Changing a nanobody against a Micrococcales winged helix-turn-helix regulator

The starting design is a nanobody that sits mainly against two stretches of its target, a winged helix-turn-helix transcriptional regulator from Micrococcales. All structures and outcomes here come from computer predictions of the interface, not from measurements.

Target: MLVLLALGERSRRWGELRREVEGISEKMLASTLRTLADDGLVLREAQPTIPPRVDYRLTELGHEVSARLVPLMDLVMDVTEDTSPLASRRP

Starting nanobody: QVQLQESGGGLVQPGGSLRLSCAASGSISSIGYMGWYRQPPGKQREWVATISGAGYLVYADSVKGRFAISRDNAKNTVYLQMNDLKPEDTAVYYCNAFRRFRSSWGQGTQVTVSS

This is the structural model for those sequences.
Amino acid sequence: MLVLLALGERSRRWGELRREVEGISEKMLASTLRTLADDGLVLREAQPTIPPRVDYRLTELGHEVSARLVPLMDLVMDVTEDTSPLASRRP
Amino acid sequence: QVQLQESGGGLVQPGGSLRLSCAASGSISSIGYMGWYRQPPGKQREWVATISGAGYLVYADSVKGRFAISRDNAKNTVYLQMNDLKPEDTAVYYCNAFRRFRSSWGQGTQVTVSS
Repeated sequence: MLVLLALGERSRRWGELRREVEGISEKMLASTLRTLADDGLVLREAQPTIPPRVDYRLTELGHEVSARLVPLMDLVMDVTEDTSPLASRRP
Repeated sequence: QVQLQESGGGLVQPGGSLRLSCAASGSISSIGYMGWYRQPPGKQREWVATISGAGYLVYADSVKGRFAISRDNAKNTVYLQMNDLKPEDTAVYYCNAFRRFRSSWGQGTQVTVSS
């Protein structure tokens, strides 16, 4: 899950998540964050600023899941890169 | 491209301690988080511990209370203090740096716990 991996790095605002997870729609990002919060993996923290700021961060369980996804993400990237002539070579 | 070098592995008796180090170099403009993974003989690589960019420390249940991860951001180095070592901790330990959906892995350092 790309949103979990992005939040494993640091807390992020909505716009930062959209930029970090290329191609995600606003609808998909909102649905994903709601699901992750309902599952106890993400916290939504509203700040009383102008303009209002909402930060998203991982719970402890969210960090554990994110860490276990790292090797899986490598496997997924290797498979997709193997179908690309420029990406199949490694130094 | 981030390059990682582990050090500090070796042979130790049960109950002993070791401290692993992992230095990051190369294209290190922003490393998101770093962690340790290990591969026991004949088994799959398993997660050990992670330190996030914000400093959250997360451990696998099998090492909680015995291992401590830390990070020196100025040196882009992560450490794993391993105490009360057990034969089941025998493995090749790998450092990982994760950023923008990409991993860099070290070559590994052997830790052997044997009486």

Numbering runs sequentially along each chain, without an antibody scheme. The nanobody's framework residues Tyr37, Trp47 and Trp105, with Tyr56 and Val58 of CDR2, lie along the target's helical stretch from His63 to Asp74. Tyr33 in CDR1 spans the two stretches, touching target Gly8, Glu9, Ser66 and Val70. From CDR3, Phe98 and Phe101 meet the hydrophobic side of the target's first helix, around Leu5. Nanobody Lys64, Arg100 and Arg102 form salt bridges with target glutamates.

1. Threonine 50 to arginine and alanine 54 to aspartate, both in CDR2, are together predicted to strengthen binding. Thr50 only grazes target Ala67, whereas Arg50 rests on Ala67 and Val70. Ala54 has no lasting contact, but Asp54 lies against target Arg10 and hydrogen bonds to the Ser11 backbone. An acid plausibly suits that positive loop, though either change could be responsible. This becomes the working design.

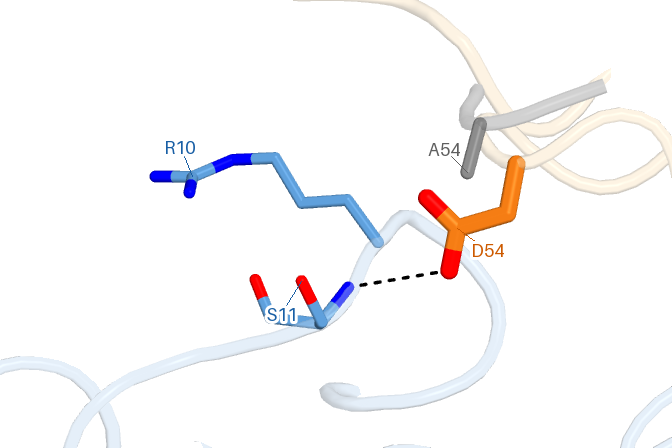
Alanine 54 to aspartate beside target Arg10 and Ser11, with the old side chain gray, the new one orange and target residues blue. Each close-up shows one of several predicted models, with close polar atoms joined by dashes; the text goes by what most predictions agree on, which may be fewer bonds.

2. Arginine 100 to glycine, in CDR3, makes the nanobody less likely to bind, by the model. Arg100 only brushes target Glu20 in the working design, and Gly100 makes a backbone hydrogen bond to Glu9. However, the pose shifts, and nanobody Phe101 and Arg102 lose target Ala6 and Glu81 respectively. Glycine may leave the loop too flexible. Arg100 stays.

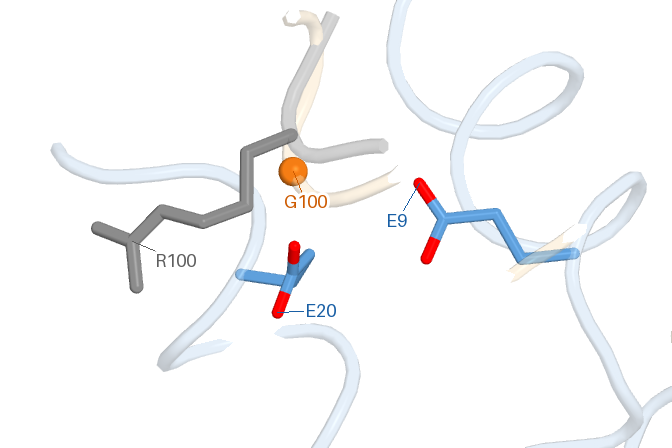
Arginine 100 to glycine, with target Glu9 and Glu20.

3. Tyrosine 33 to lysine with serine 52 to leucine is predicted to weaken binding. Lys33 keeps target Gly8 and reaches the Leu5 backbone, but gives up the tyrosine's hydrogen bonds to Ser66 and Ala67. Leu52 presses on target Gly8, Glu9 and His63, which serine hardly reaches, while nanobody Gly53 and Asp54 lose their hold on the Glu9 to Ser11 segment. Neither change is kept.

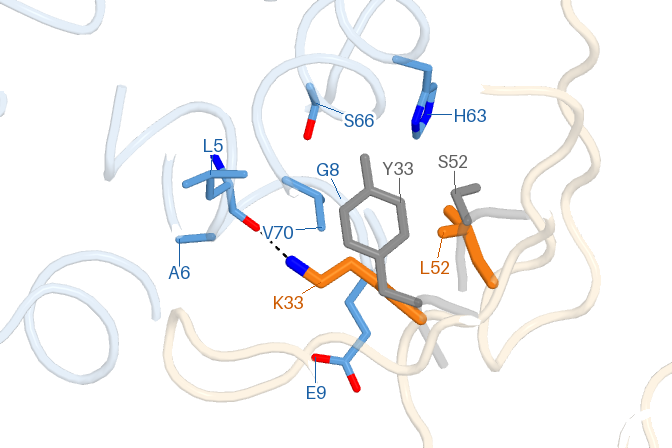
Tyrosine 33 to lysine and serine 52 to leucine, with target residues including Leu5, Gly8, Glu9, His63 and Ser66.

4. With serine 52 to valine and arginine 102 to lysine, the mutant is probably less likely to bind, by the model. Val52 leans on target His63, but Lys102 fails to keep the arginine's salt bridge to Glu81. Nanobody Asp54 again lets go of target Arg10 and Ser11, hinting that a branched hydrophobic residue at 52 disturbs CDR2. The working design is unchanged.

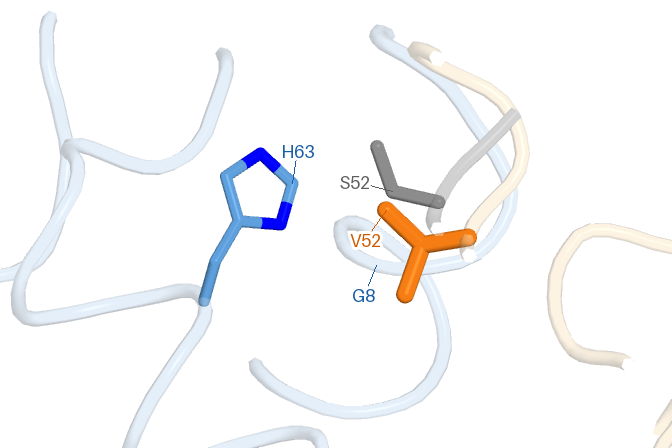
Serine 52 to valine, with target Gly8 and His63.

5. Arginine 50 to leucine, on its own, is predicted to strengthen binding. Leu50 trades the arginine's contacts with target Ala67 and Val70 for one with His63, and nanobody Tyr37 settles against Ala67, although Tyr33 loses its bond to Ser66. A compact hydrophobic side chain probably suits this surface better than a charge with no salt-bridge partner. Leu50 is carried forward.

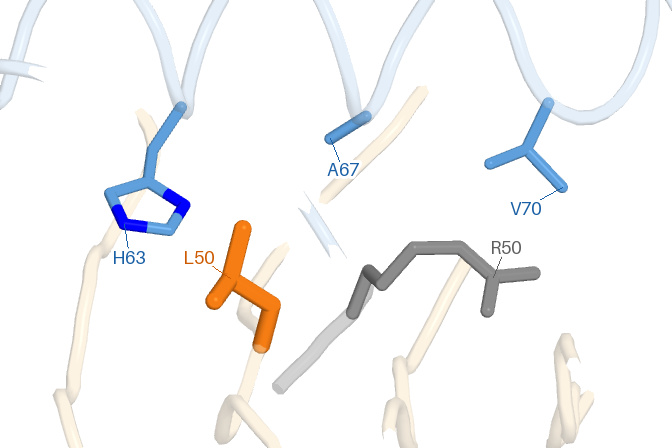
Arginine 50 to leucine, with target His63, Ala67 and Val70.

6. Glycine 53 to arginine, in CDR2, leaves the mutant far less likely to bind, by the model. The backbone hydrogen bond between Gly53 and target Glu9 disappears, and the new positive charge sits close to target Arg10. Nanobody Tyr37 also loses Ala67. Repulsion with no backbone bond to offset it is a plausible cause. The mutant is dropped.

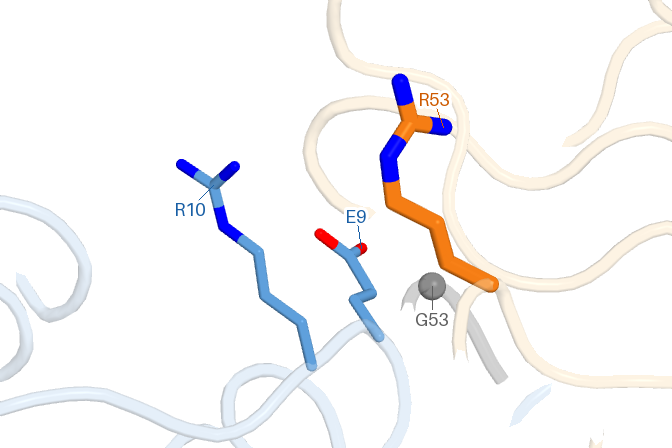
Glycine 53 to arginine, with target Glu9 and Arg10.

7. Serine 52 to asparagine together with glycine 53 to arginine is predicted to strengthen binding. Where serine makes only glancing contact, Asn52 hydrogen bonds to the target's Gly8 backbone and lies against Glu9. Arg53 now keeps the backbone bond to Glu9 and packs against Arg10 despite their like charges. Only Asn52 separates this from mutant 6, so it rescues the arginine, perhaps by holding the loop in place. Both changes join the working design.

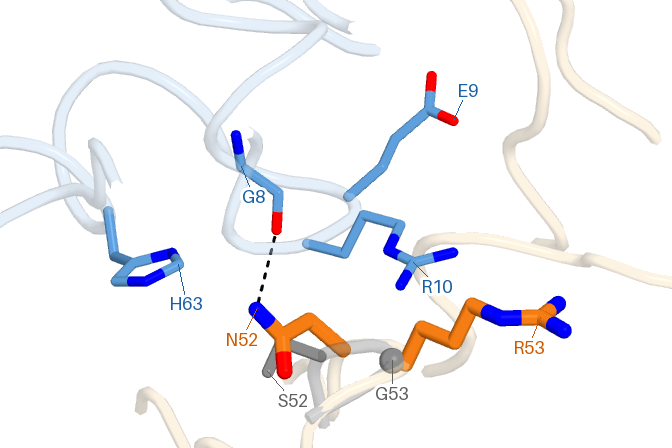
Serine 52 to asparagine and glycine 53 to arginine, with target Gly8, Glu9, Arg10 and His63.

8. Tyrosine 33 to valine plus leucine 50 to isoleucine gives weaker predicted binding. Tyr33 covers target Gly8, His63, Ser66 and Val70, hydrogen bonding to His63 and Ser66, while the short valine meets only Glu9. Ile50 scarcely reaches target Ala67, where Leu50 now rests. Both positions lose contact, so the blame cannot be divided, and both revert.

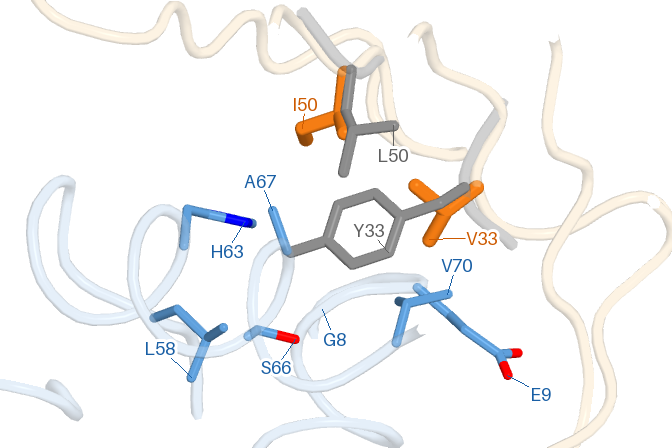
Tyrosine 33 to valine and leucine 50 to isoleucine, with target residues including Gly8, Glu9, His63, Ser66, Ala67 and Val70.

9. Glycine 32 to alanine, in CDR1, and asparagine 52 to histidine make the mutant much less likely to bind, by the model. No reliable placement emerges, so there are no new contacts to interpret. In the working design both positions are beside target Glu9, and Asn52 bonds to the Gly8 backbone. Crowding there is only a guess. Both changes are discarded.

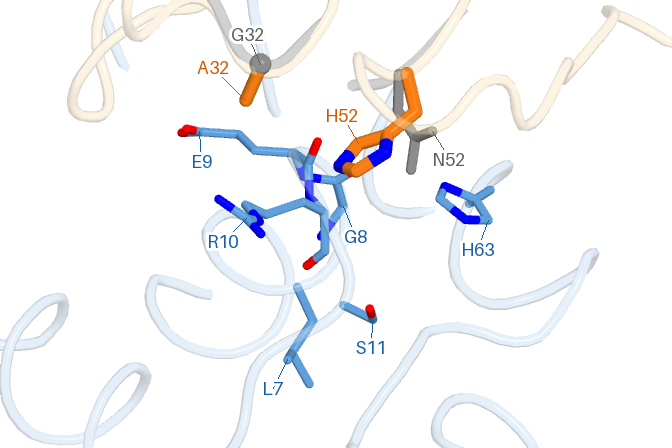
Asparagine 52 to histidine and glycine 32 to alanine, laid onto the earlier design's pose, with target Leu7 through Ser11 and His63.

10. Glycine 32 to proline with aspartate 54 to phenylalanine is predicted to weaken binding sharply. Pro32 presses on target Glu9, which glycine only skims. Phe54 lies on target His63, abandoning the aspartate's contact with Arg10 and hydrogen bonds to Ser11, and the whole pose moves. Losing that polar anchor could explain it, as could proline constraining CDR1. The working design stands.

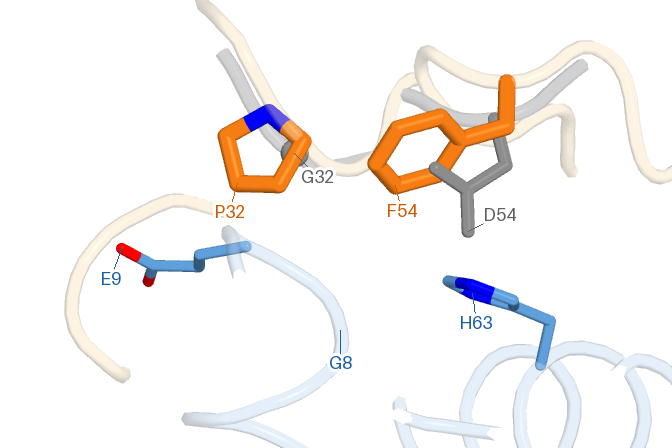
Aspartate 54 to phenylalanine and glycine 32 to proline, with the old binder laid onto the new pose beside target Gly8, Glu9 and His63.

11. Arginine 53 to aspartate and tyrosine 56 to arginine leave predicted binding about the same. Asp53 keeps the backbone bond to target Glu9 and the contact with Arg10, without the repulsion. Arg56 rests on target His63 as the tyrosine does, but brings its charge near target Arg57. The effects may cancel, or charge may matter little at 53 once the backbone is held. Neither change is adopted.

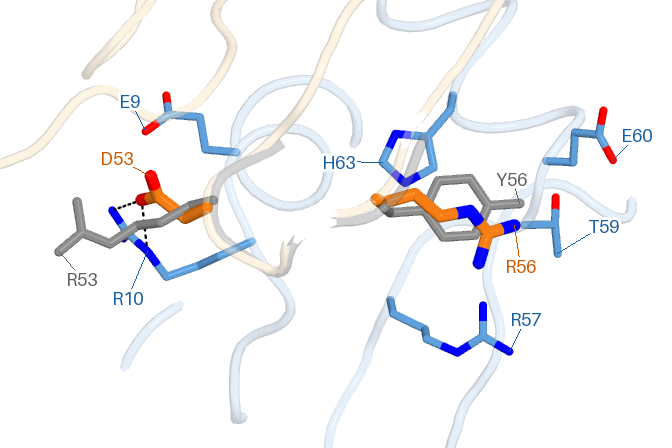
Tyrosine 56 to arginine and arginine 53 to aspartate, with target residues including Glu9, Arg10, Arg57 and His63.

12. After phenylalanine 101 to lysine and serine 103 to alanine, both in CDR3, the nanobody is far less likely to bind, by the model. Phe101 covers target Leu2, Leu5, Ala6 and Met73, of which lysine retains only Met73. Ala103 loses the serine's hydrogen bonding to target Asp74. Hydrophobic and polar contacts vanish together, and either loss may matter. The mutant is set aside.

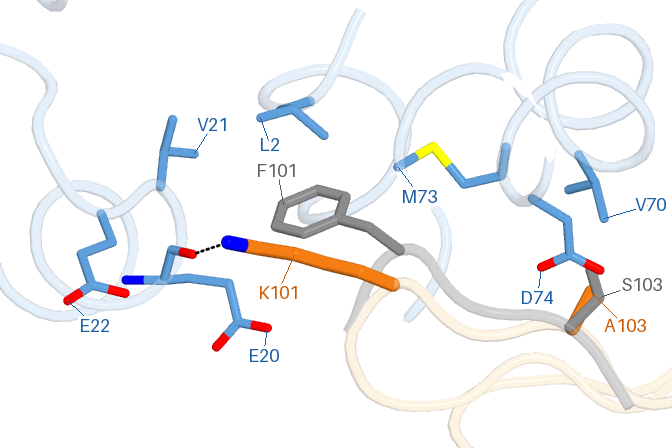
Phenylalanine 101 to lysine and serine 103 to alanine, with target residues including Leu2, Met73 and Asp74.

13. Tyrosine 33 to leucine combined with asparagine 52 to alanine causes a large drop in predicted binding. Leu33 touches target Gly8 and Glu9 but has no hydroxyl for His63 or Ser66. Ala52 cannot make the asparagine's bond to the Gly8 backbone, and nanobody Asp54 loses target Arg10 and the Ser11 backbone. This fits the idea that Asn52 supports its neighbours. Tyr33 and Asn52 remain.

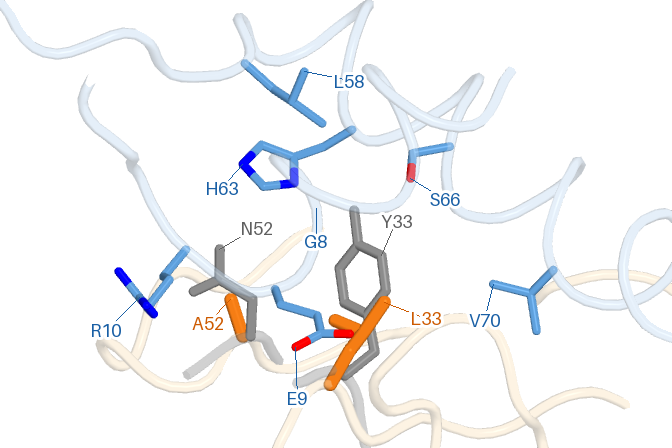
Tyrosine 33 to leucine and asparagine 52 to alanine, with target residues including Gly8, Glu9, Arg10, His63 and Ser66.

14. Serine 30 to aspartate, in CDR1, and asparagine 96 to leucine, at the base of CDR3, make the mutant more likely to bind, by the model. Ser30 has no regular contact, and Asp30 only grazes target Glu9. Leu96 sits against target Val70, which asparagine hardly touches, and nanobody Phe101 gains a backbone bond to Glu9. Leucine against valine is the easier explanation, but it is not tested alone. Both changes are kept.

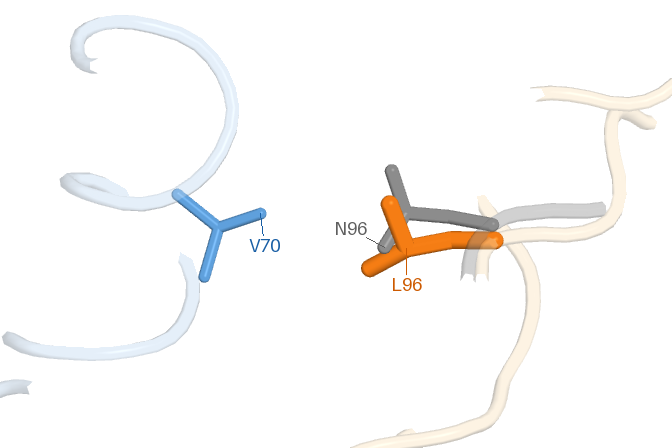
Asparagine 96 to leucine, with target Val70.

15. Arginine 53 to lysine with phenylalanine 101 to asparagine makes little difference to predicted binding. Lys53 preserves the contacts with target Glu9 and Arg10. Asn101 leaves the phenylalanine's site on target Leu2, Leu5, Ala6 and Glu20 for Met73 and Met77. The contacts do not clearly explain this tolerance, but the ring is evidently replaceable here. The working design carries on unchanged.

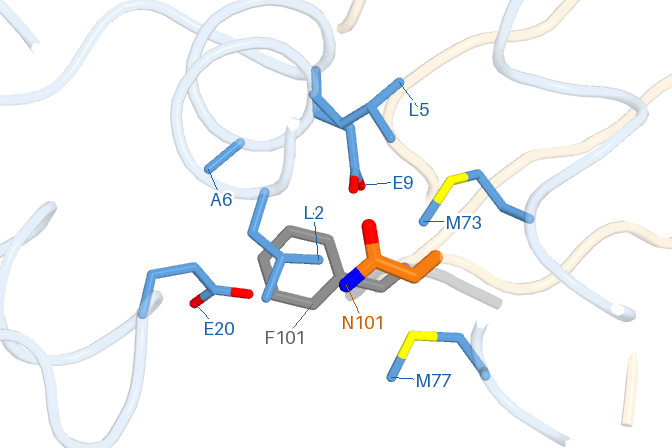
Phenylalanine 101 to asparagine, with target residues including Leu2, Leu5, Ala6, Met73 and Met77.

16. Phenylalanine 101 to glutamate, by itself, is predicted to weaken binding. Glu101 touches target Leu2 and Met73 but loses Leu5, Ala6, Glu20 and the backbone bond to Glu9. Nanobody Arg99 gains salt bridges to Glu9 and Glu20, while coming near target Arg12. Given the results with asparagine and lysine, this largely hydrophobic patch may tolerate a neutral residue better than a charged one. Phe101 is retained.

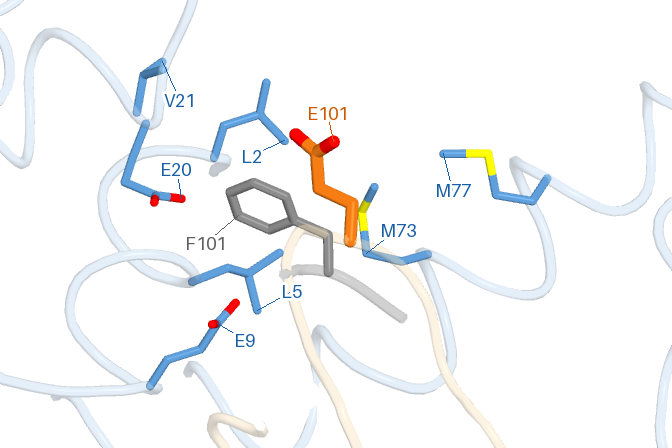
Phenylalanine 101 to glutamate, with target residues including Leu2, Leu5, Glu9, Glu20 and Met73.

17. Asparagine 52 to serine and leucine 96 to asparagine, both returns to the starting residues, are predicted to weaken binding greatly. Ser52 loses the bond to the target's Gly8 backbone, and Asn96 all but leaves Val70. Nanobody Tyr37 also loses its bond to target Ala67. Apart from Asp30, this is mutant 6 again, with Arg53 lacking Asn52 beside it. Neither reversal is kept.

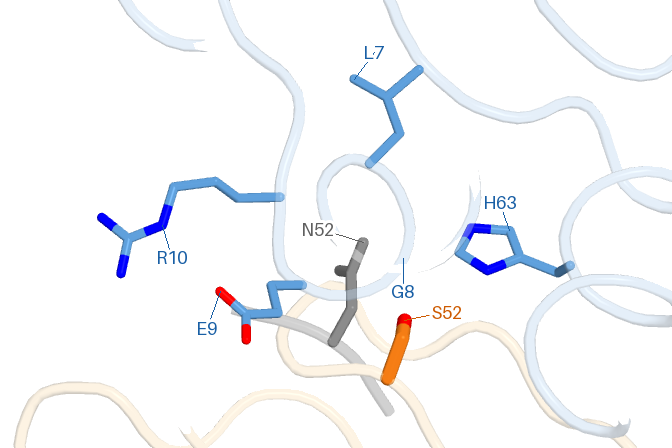
Asparagine 52 to serine, with target Leu7 through Arg10 and His63.

The best design overall is mutant 14, which carries Asp30, Leu50, Asn52, Arg53, Asp54 and Leu96. Its interface is confidently predicted, and by the model it is far more likely to bind than the starting design.

Final nanobody: QVQLQESGGGLVQPGGSLRLSCAASGSISDIGYMGWYRQPPGKQREWVALINRDGYLVYADSVKGRFAISRDNAKNTVYLQMNDLKPEDTAVYYCLAFRRFRSSWGQGTQVTVSS

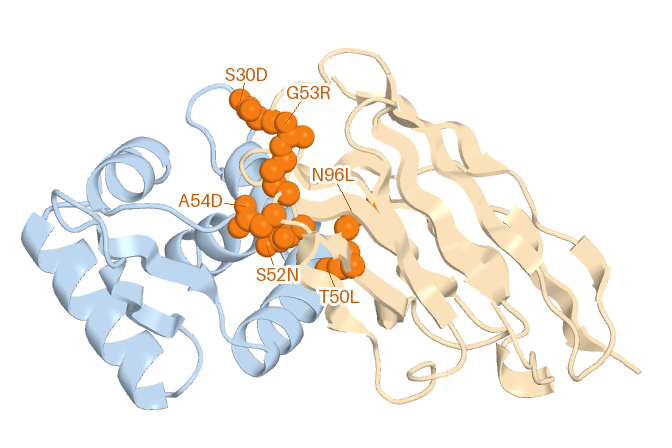
The whole final complex, with the target pale blue, the binder pale orange and side chains that differ from the start as orange spheres.

So what does this target want? Along its His63 to Asp74 stretch, the predictions favor aromatic and hydrophobic cover with well-placed hydrogen bonds. Nanobody Tyr33 bonds to His63 and Ser66, Leu50 rests on Ala67, and Leu96 and Phe98 meet Val70. Tyr37, Trp47 and Trp105 support this face but are never varied, and Ser103 bonds to target Asp74.

At the target's Gly8 to Ser11 segment, the predictions favor polar partners: asparagine at nanobody position 52, a backbone bond from 53, and aspartate at 54. With Asn52 present, position 53 appears to accept either charge. In CDR3, they favor arginine over glycine at 100 and an uncharged residue at 101, where phenylalanine covers the target's first helix.

The predictions argue against Arg53 without Asn52, arginine in place of Leu50, and glutamate at 101. Every mutant replacing Gly32, Tyr33, Asn52, Asp54 or Ser103 also fares worse, although each carries a second change, so those warnings are less certain.